A lysine on a loop of the target sat among three binder side chains: a tyrosine and an asparagine lay against it, and an aspartate paired with its charge. The target was the small subunit of nitrite reductase (NADH), and the binder was a 94-residue minibinder. Every structure and ranking here reflects how a prediction model saw the interface, and none was measured in a lab.

Target sequence: MSQSNVVRIEAQRANQNPALWQALCSREDLVANSGVVAWHEGAQVALFHLPDSQDKTLYAIDNRDPKSGANVIGRGIVGSLKGELVIASPLYKQHFRLEDGSCLEYPEQCLRVWPVRLNGDVVEIGVSSAG

Starting binder: LNKNRMIYLMSKKMQEFFKKFYDDDKLNEKFTKLMEEFLEVSEKSDREETKKFMKENSIKFAKENGLKPEYVYSVLAMASPPPFLEDIGDEPVQ

Folding the sequences together gives this model.
Amino acid sequence: MSQSNVVRIEAQRANQNPALWQALCSREDLVANSGVVAWHEGAQVALFHLPDSQDKTLYAIDNRDPKSGANVIGRGIVGSLKGELVIASPLYKQHFRLEDGSCLEYPEQCLRVWPVRLNGDVVEIGVSSAG
Amino acid sequence: LNKNRMIYLMSKKMQEFFKKFYDDDKLNEKFTKLMEEFLEVSEKSDREETKKFMKENSIKFAKENGLKPEYVYSVLAMASPPPFLEDIGDEPVQ
């Protein structure tokens, strides 16, 4: 087998215009500046509500640490590095960019991100194409 | 029932708990090694054996490091793939 493109997991920004928005939880379920975890379509999705951010205040990122497989990302510490929001994993001290899930320390590691929004008091998550 | 269920982390208390590991490199290394060992056990063992490991080693790790064993246990239970939801429930935890 010839070596094809082996980069199978790349950081990708959340699609800002998904085909559908699905209700996930309420604004009251969010904890400011901390992660809460929702079960969505077989994945644990960590939601970070950052009300003091000027542009985007809500992020959804995979709870599973890609190195160990441990579901710990939602327990991480949110920080800022050169104007980019990052989550510091409680394991190995990796930093993942909340915008696209890329890891600062290990380019081969990335976390899936989902489009989310606040629609009034409802937290909505974007559904990618069916199936 | 698995869709659209909230699994609340004890994010405020647990975030304070995890800050200790972030601030103390030696403690963080010990915790990381515990987590790596646990995940190996979880892959190689059935759920009952894995649960026994969680109980025994959360007590040991907490005692050795001046921590509350219930917080260590809760971290392992949630981190497991799959998590031990019966030990954390489907409802928010404090």
């Amino acid at each position: 087998m010839s070596q094809s493109n082996v980069v199978r997991i790349e950081a990708q920004r959340a699609n800002q215009n998904p085909a559908l928005w699905q209700a996930l939880c309420s604004r009251e379920d969010l904890v400011a500046n901390s992660g809460v975890v929702a079960w969505h379509e077989g994945a644990q999705v960590a939601l970070f509500h950052l009300p003091d951010s000027q542009d985007k205040t809500l992020y959804a990122i995979d709870n599973r640490d890609p190195k160990s497989g441990a579901n710990v990302i939602g327990r991480g510490i949110v920080g800022s590095l050169k104007g980019e929001l990052v989550i510091a994993s409680p394991l190995y001290k990796q930093h993942f960019r909340l915008e696209d899930g890329s890891c600062l320390e290990y380019p081969e590691q990335c976390l899936r991100v989902w489009p989310v929004r606040l629609n009034g008091d409802v937290v909505e998550i974007g559904v990618s194409s069916a199936g | 029932l698995n869709k659209n269920r909230m699994i609340y982390l004890m994010s405020k208390k647990m975030q304070e708990f995890f800050k200790k590991f972030y601030d103390d490199d030696k403690l963080n290394e010990k915790f990381t090694k515990l987590m790596e060992e646990f995940l190996e056990v979880s892959e190689k063992s059935d759920r009952e054996e894995t649960k026994k490991f969680m109980k025994e080693n959360s007590i040991k790790f907490a005692k050795e490091n001046g921590l509350k064993p219930e917080y260590v246990y809760s971290v392992l239970a949630m981190a497991s793939p799959p998590p031990f939801l019966e030990d954390i429930g489907d409802e928010p935890v404090q």

That lysine was the target's Lys93. The binder's first two helices covered its loop and the surface nearby, while a short binder strand paired with the target's backbone at Val37. Each mutant was made from and compared with the template, meaning the best design up to that point.

Arg5Asp reversed the charge of a binder loop residue whose backbone was hydrogen-bonded to that of target Trp39. The mutant ranked level with the template and was set aside. Asp5 lost that bond and only grazed target Leu24, while binder Tyr22 gained a hydrogen bond to target His95, so loss and gain may have cancelled.

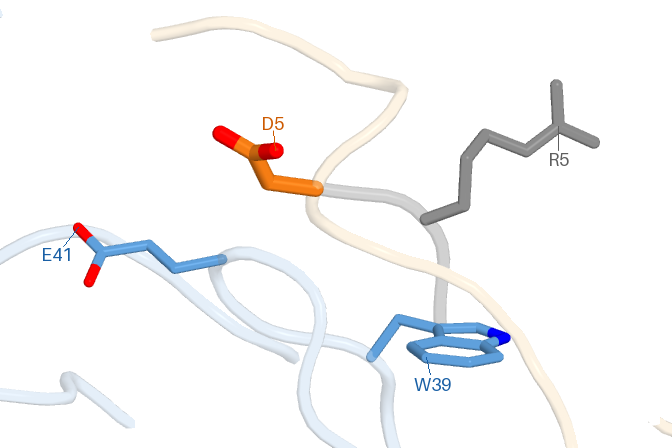
Arg5Asp near target Trp39 and Glu41, with the old binder laid onto the new pose, the old side chain in gray, the new one in orange and target residues in blue. These views use one predicted model apiece and draw its polar contacts as dashes; the text goes by what most predictions agree on, which may be fewer bonds.

Asn28Val changed a residue in the binder's second helix that rested against target Lys93. It ranked lower. The binder could not be placed on the target with confidence, leaving no contacts to interpret. Valine cannot hydrogen-bond through its side chain and is a mediocre helix former, and either could have mattered.

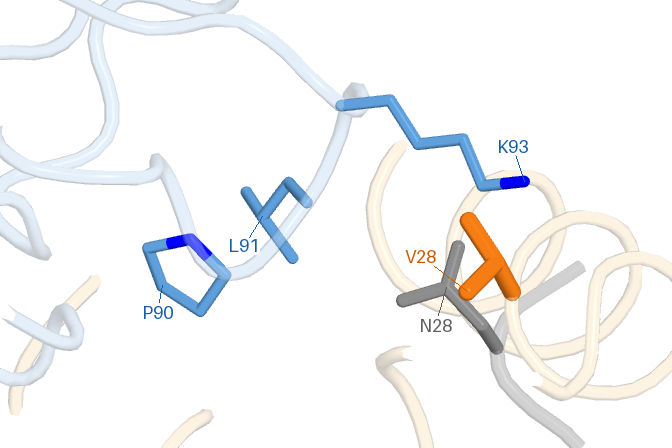
Asn28Val with target Pro90, Leu91 and Lys93.

In the loop leading into the binder's strand, Met6Ile replaced a methionine that touched target Cys25, Asp29 and Ala38. This mutant outperformed the template in silico and took its place. Ile6 kept those neighbors and added target Val36. A branched, less flexible hydrophobic side chain probably fitted this patch more snugly.

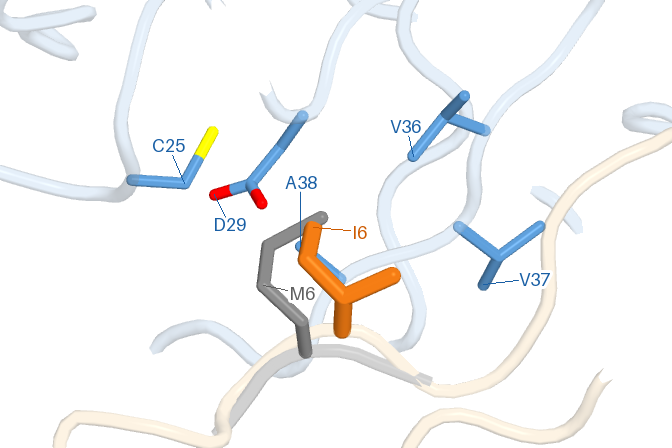
Met6Ile among target Cys25, Asp29, Val36, Val37 and Ala38.

Leu9Arg put a charge on the binder's strand, where leucine had leaned on target Val36. The result was a better predicted binder, and the change was carried forward. Arg9 reached target Val31 as well as Val36. Elsewhere, binder Gln15 gained a hydrogen bond to the backbone of target Asn33, and binder Ile6 left target Ala38. Arginine's long hydrocarbon stem likely supplied the extra packing, and its charge may have suited the target's nearby Asp29.

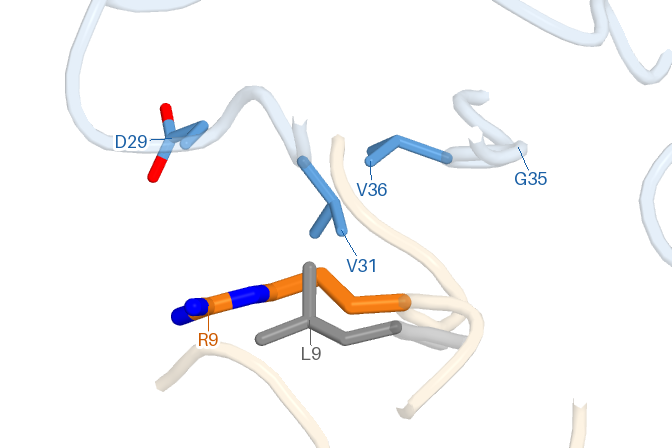
Leu9Arg beside target Asp29, Val31, Gly35 and Val36.

Glu36Arg reversed a charge in the binder's second helix, where glutamate both lay against target Tyr92 and hydrogen-bonded to it. The mutant underperformed in silico. Arg36 found no lasting partner, and other losses included the contact between binder Leu39 and target Ser68. A carboxylate is a good acceptor for a tyrosine hydroxyl, a role arginine presumably could not fill.

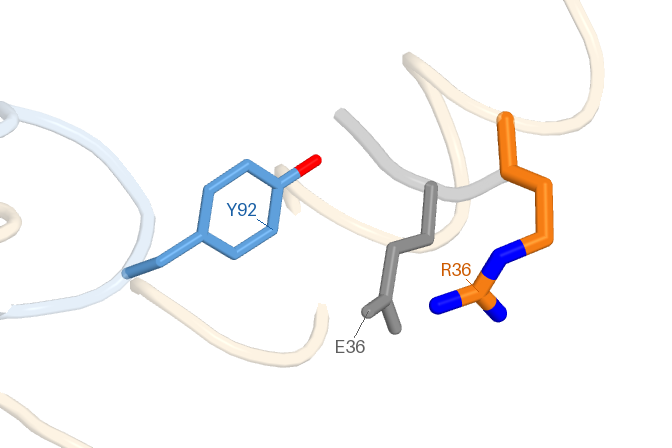
Glu36Arg next to target Tyr92.

One turn along that helix, Leu39Arg replaced a leucine nestled against target Ser68 and Ala70. It ranked far lower than the template, and no reliable arrangement of the complex emerged. Those small target residues plausibly favored a compact nonpolar neighbor over a long, charged one.

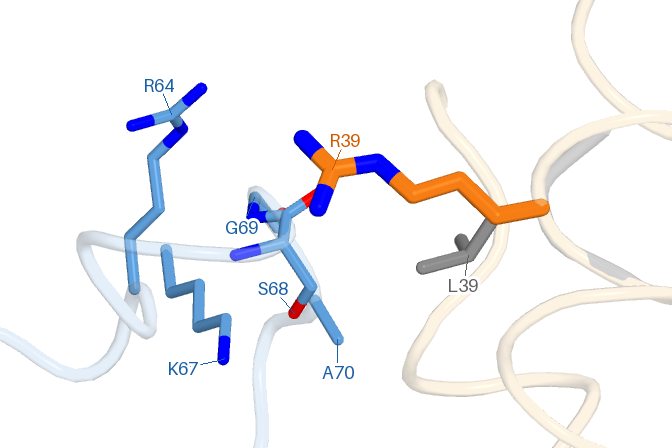
Leu39Arg laid onto the earlier design's pose, with target Arg64, Lys67, Ser68, Gly69 and Ala70.

Lys19Ile, in the binder's first helix, swapped out a lysine that touched target Ile77. The ranking hardly moved, and the template kept its lysine. Ile19 met the same target residue, suggesting that the lysine's carbon chain already provided what this contact needed.

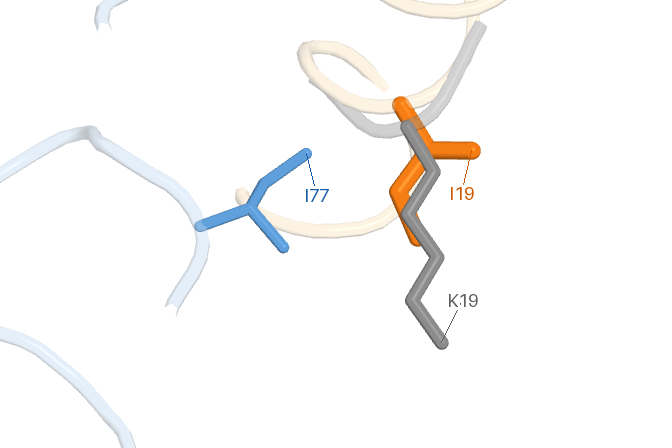
Lys19Ile alongside target Ile77.

Ser42Ala removed a hydroxyl from the binder's second helix, at a position with no consistent target contact. This mutant was on a par with the template and was not kept. Ala42 also stayed clear of the target, which may explain the indifference. Binder Met78 picked up a contact with target Arg75, while binder Gln15 lost its bond to target Asn33.

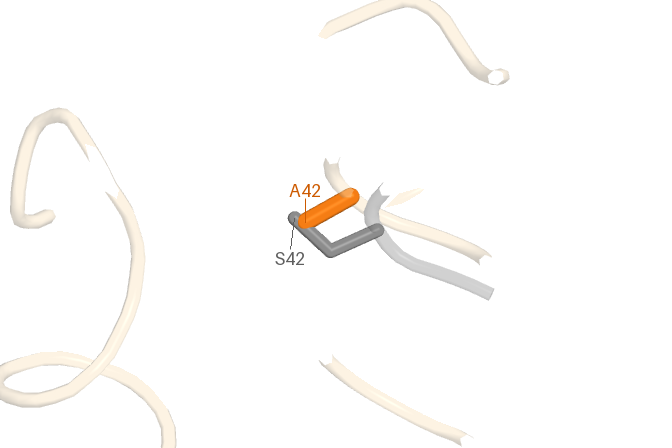
Ser42Ala, with no target residue close enough to be drawn.

Met14Gln placed a polar amide in the binder's first helix, where methionine had only brushed target Arg75. It was a poorer predicted binder. Gln14 held no stable contact, and the binder's Met10, Gln15 and Phe18 lost interactions with target Gly35, Asn33 and Pro90, respectively. The methionine may therefore have helped to hold its neighbors in position.

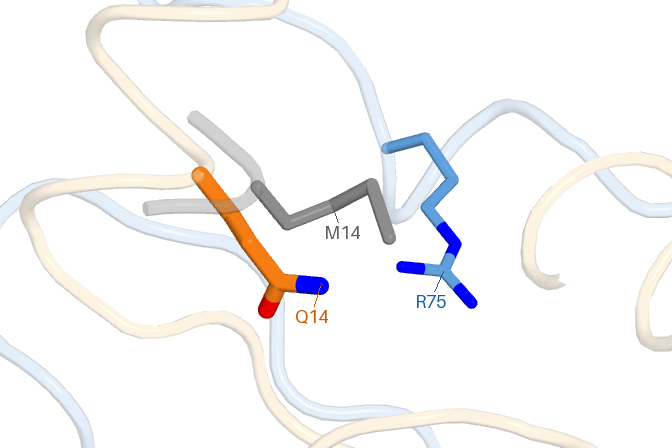
Met14Gln near target Arg75.

Asp90Glu lengthened an acidic side chain in the binder's tail that had no regular partner on the target. The mutant ranked about the same, so the template stood. Glu90 was equally unengaged, as might be expected of so mild a change, although binder Met78 again settled against target Arg75.

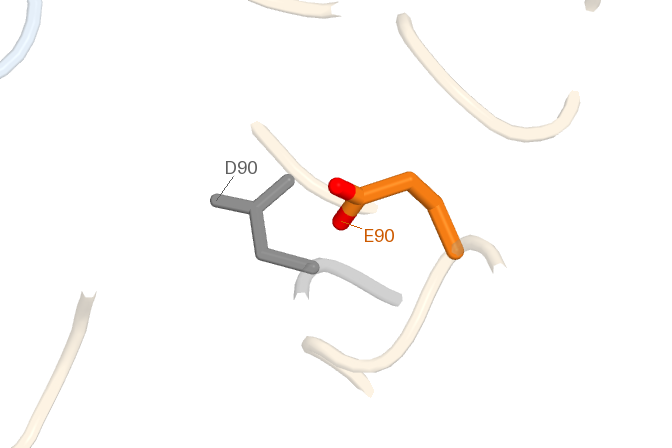
Asp90Glu, with the old binder laid onto the new pose and no target residue near enough to draw.

Ile6Trp brought a large ring to the binder loop where isoleucine contacted target Cys25, Asp29 and Val36. It ranked lower, and isoleucine stayed. Trp6 lay against target Val37, Trp39 and Gln44 instead, taking over the backbone bond to Trp39 from binder Arg5, which also lost target Ala23 and Leu24. Binder Ile7 now touched target Cys25. The ring was probably too bulky for the spot that held methionine or isoleucine, forcing the segment to shift.

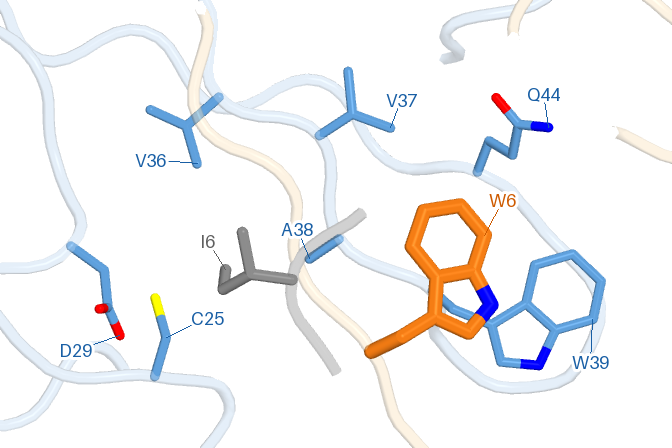
Ile6Trp with target Cys25, Asp29, Val36, Val37, Ala38, Trp39 and Gln44.

Asp90Asn neutralized the aspartate in the binder's tail, which lacked any persistent target contact. The outcome was essentially a tie, and the change was dropped. Asn90 did not engage the target either, though binder Tyr8 and Met78 gained contacts with target Arg75. Neither a little extra length nor the loss of charge seemed to matter at this position.

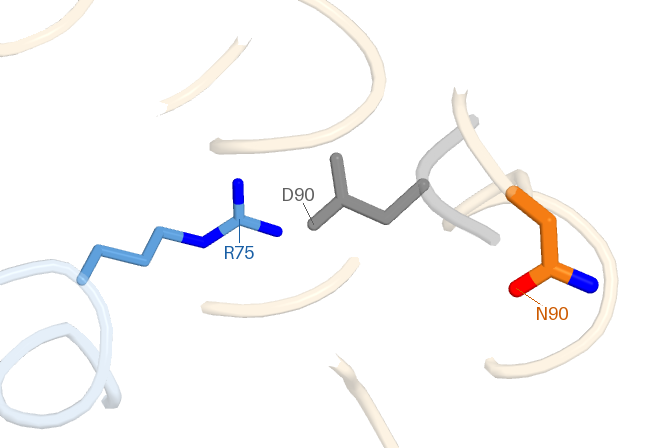
Asp90Asn shown with target Arg75.

Leu39Lys put a flexible amine in place of the binder leucine that covered target Ser68 and Ala70. The mutant was a far poorer predicted binder. Lys39 made no dependable contact, and binder Met35 came away from target Ala70, among other shifts. With lysine and arginine faring alike, the likely lesson was that a long, positive side chain could not replace leucine's nonpolar packing here.

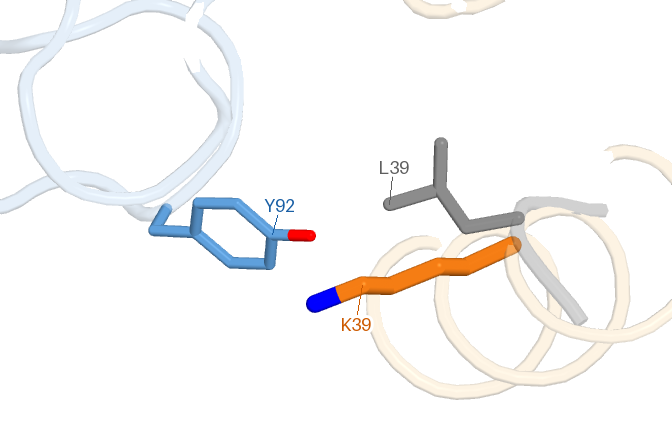
Leu39Lys and target Tyr92, with the old binder laid onto the new pose.

In the binder's fourth helix, Ala79Tyr enlarged a residue that shared a backbone hydrogen bond with target Asn71. It underperformed in silico by a wide margin, and the binder's placement became uncertain. Backbone bonding requires the chains to approach closely, so there may simply have been no room for a tyrosine ring.

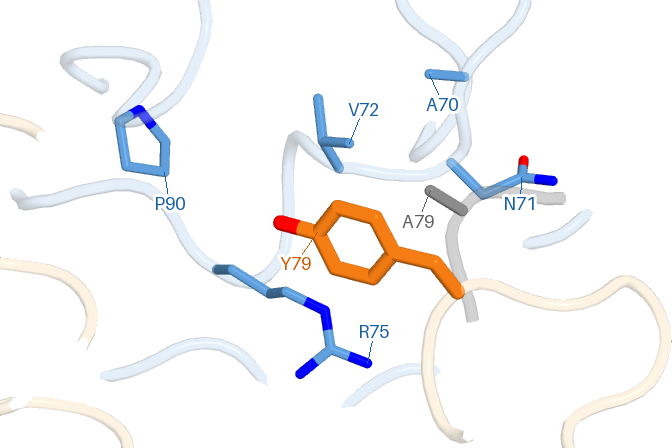
Ala79Tyr amid target Ala70, Asn71, Val72, Arg75 and Pro90.

Tyr22Trp exchanged aromatics in the binder's first helix. The tyrosine lay against target Ala88 and His95, hydrogen-bonded to that histidine, and used its backbone to bond with target Lys93. The mutant ranked below the template. Trp22 kept the Lys93 bond and touched target Ile77, Ala88 and Lys93, but lost His95. Binder Lys19 and Asn28 also lost their links to target Ile77 and Pro90. The larger ring, with no hydroxyl, probably gave up a useful polar contact while crowding its neighbors.

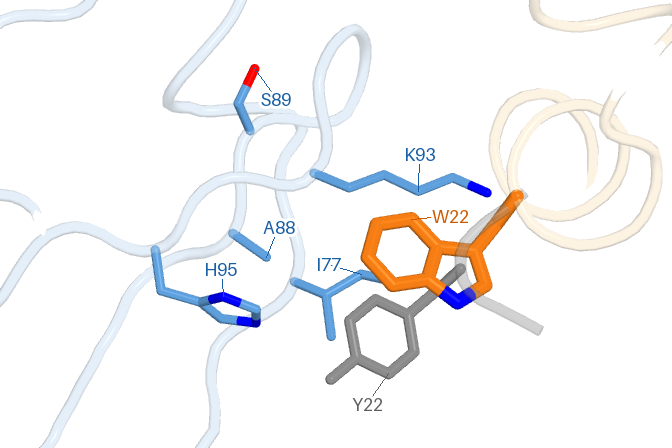
Tyr22Trp among target Ile77, Ala88, Ser89, Lys93 and His95.

Next door on the binder, Phe21Ile replaced a ring that had no sustained contact with the target. This mutant ranked higher and became the template. Ile21 only skimmed target Pro90, but binder Tyr22 now pressed against target Lys93, and binder Thr32 gained a hydrogen bond to the backbone of target Tyr92. The benefit was probably indirect, with the smaller side chain letting the helices settle against the target loop.

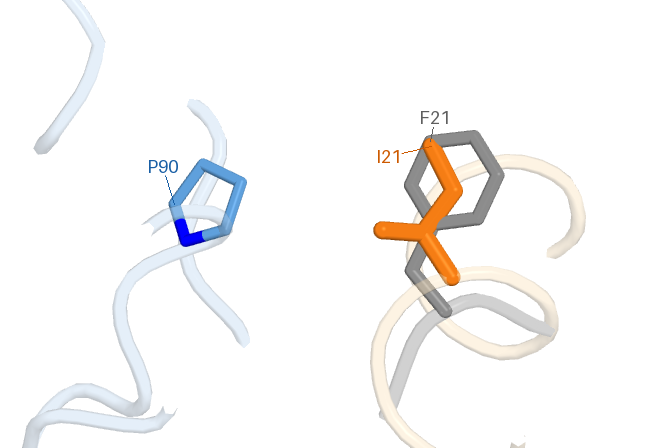
Phe21Ile near target Pro90.

Gln15Thr shortened a residue in the binder's first helix that hydrogen-bonded to target Ser34 and to the backbone of target Asn33. It outperformed the template in silico and was kept. Thr15 made only glancing contact with Ser34, and binder Ser74 and Met78 lost interactions with target Arg75 and Val37, respectively. The contacts did not explain this improvement.

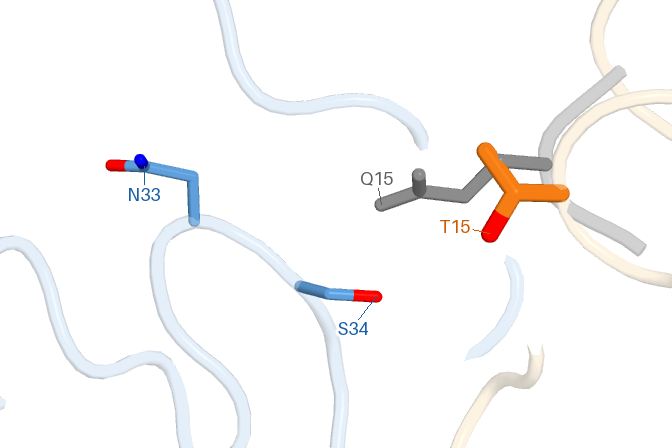
Gln15Thr beside target Asn33 and Ser34.

The best design of the series combined Met6Ile, Leu9Arg, Phe21Ile and Gln15Thr. It ranked far higher than the starting binder, and its interface was predicted with confidence.

Final binder: LNKNRIIYRMSKKMTEFFKKIYDDDKLNEKFTKLMEEFLEVSEKSDREETKKFMKENSIKFAKENGLKPEYVYSVLAMASPPPFLEDIGDEPVQ

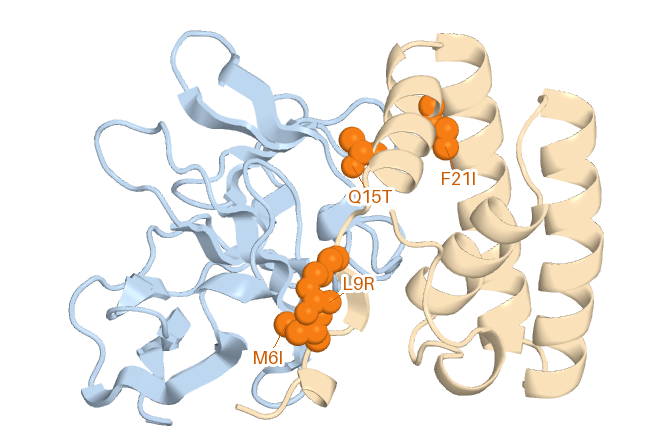
The whole final complex, with the target in pale blue, the binder in pale orange and the side chains that differ from the start as orange spheres.

Against this target, the predictions favored a binder strand and adjoining loops whose backbone paired with target Gly35, Val37 and Trp39. Binder position 6 did best with a medium-sized, branched hydrophobic residue. Position 9 preferred arginine to leucine, and in the final model it lay along target Val31 and Val36 while forming a salt bridge with target Asp29.

The target loop from Pro90 to Lys93 and its surroundings called for a mixture of packing and polar bonds. On the binder, Phe18, Phe31 and Met35 supplied nonpolar surface and Asp25 met the lysine's charge, though none of these was varied. Tyr22, Asn28 and Glu36, all with side chains suited to hydrogen bonding, each outranked their replacement. Along the target loop from Ser68 to Asn71, the favored binder residues were a nonpolar leucine at 39 and a small alanine at 79. At the edge of the interface, the binder did better with methionine at 14, threonine at 15 and isoleucine at 21, despite their scant target contact.

The predictions argued most strongly against a positive charge at binder position 39 and a bulky ring at 79. They also disfavored tryptophan at 6 or 22, glutamine at 14, valine at 28 and arginine at 36.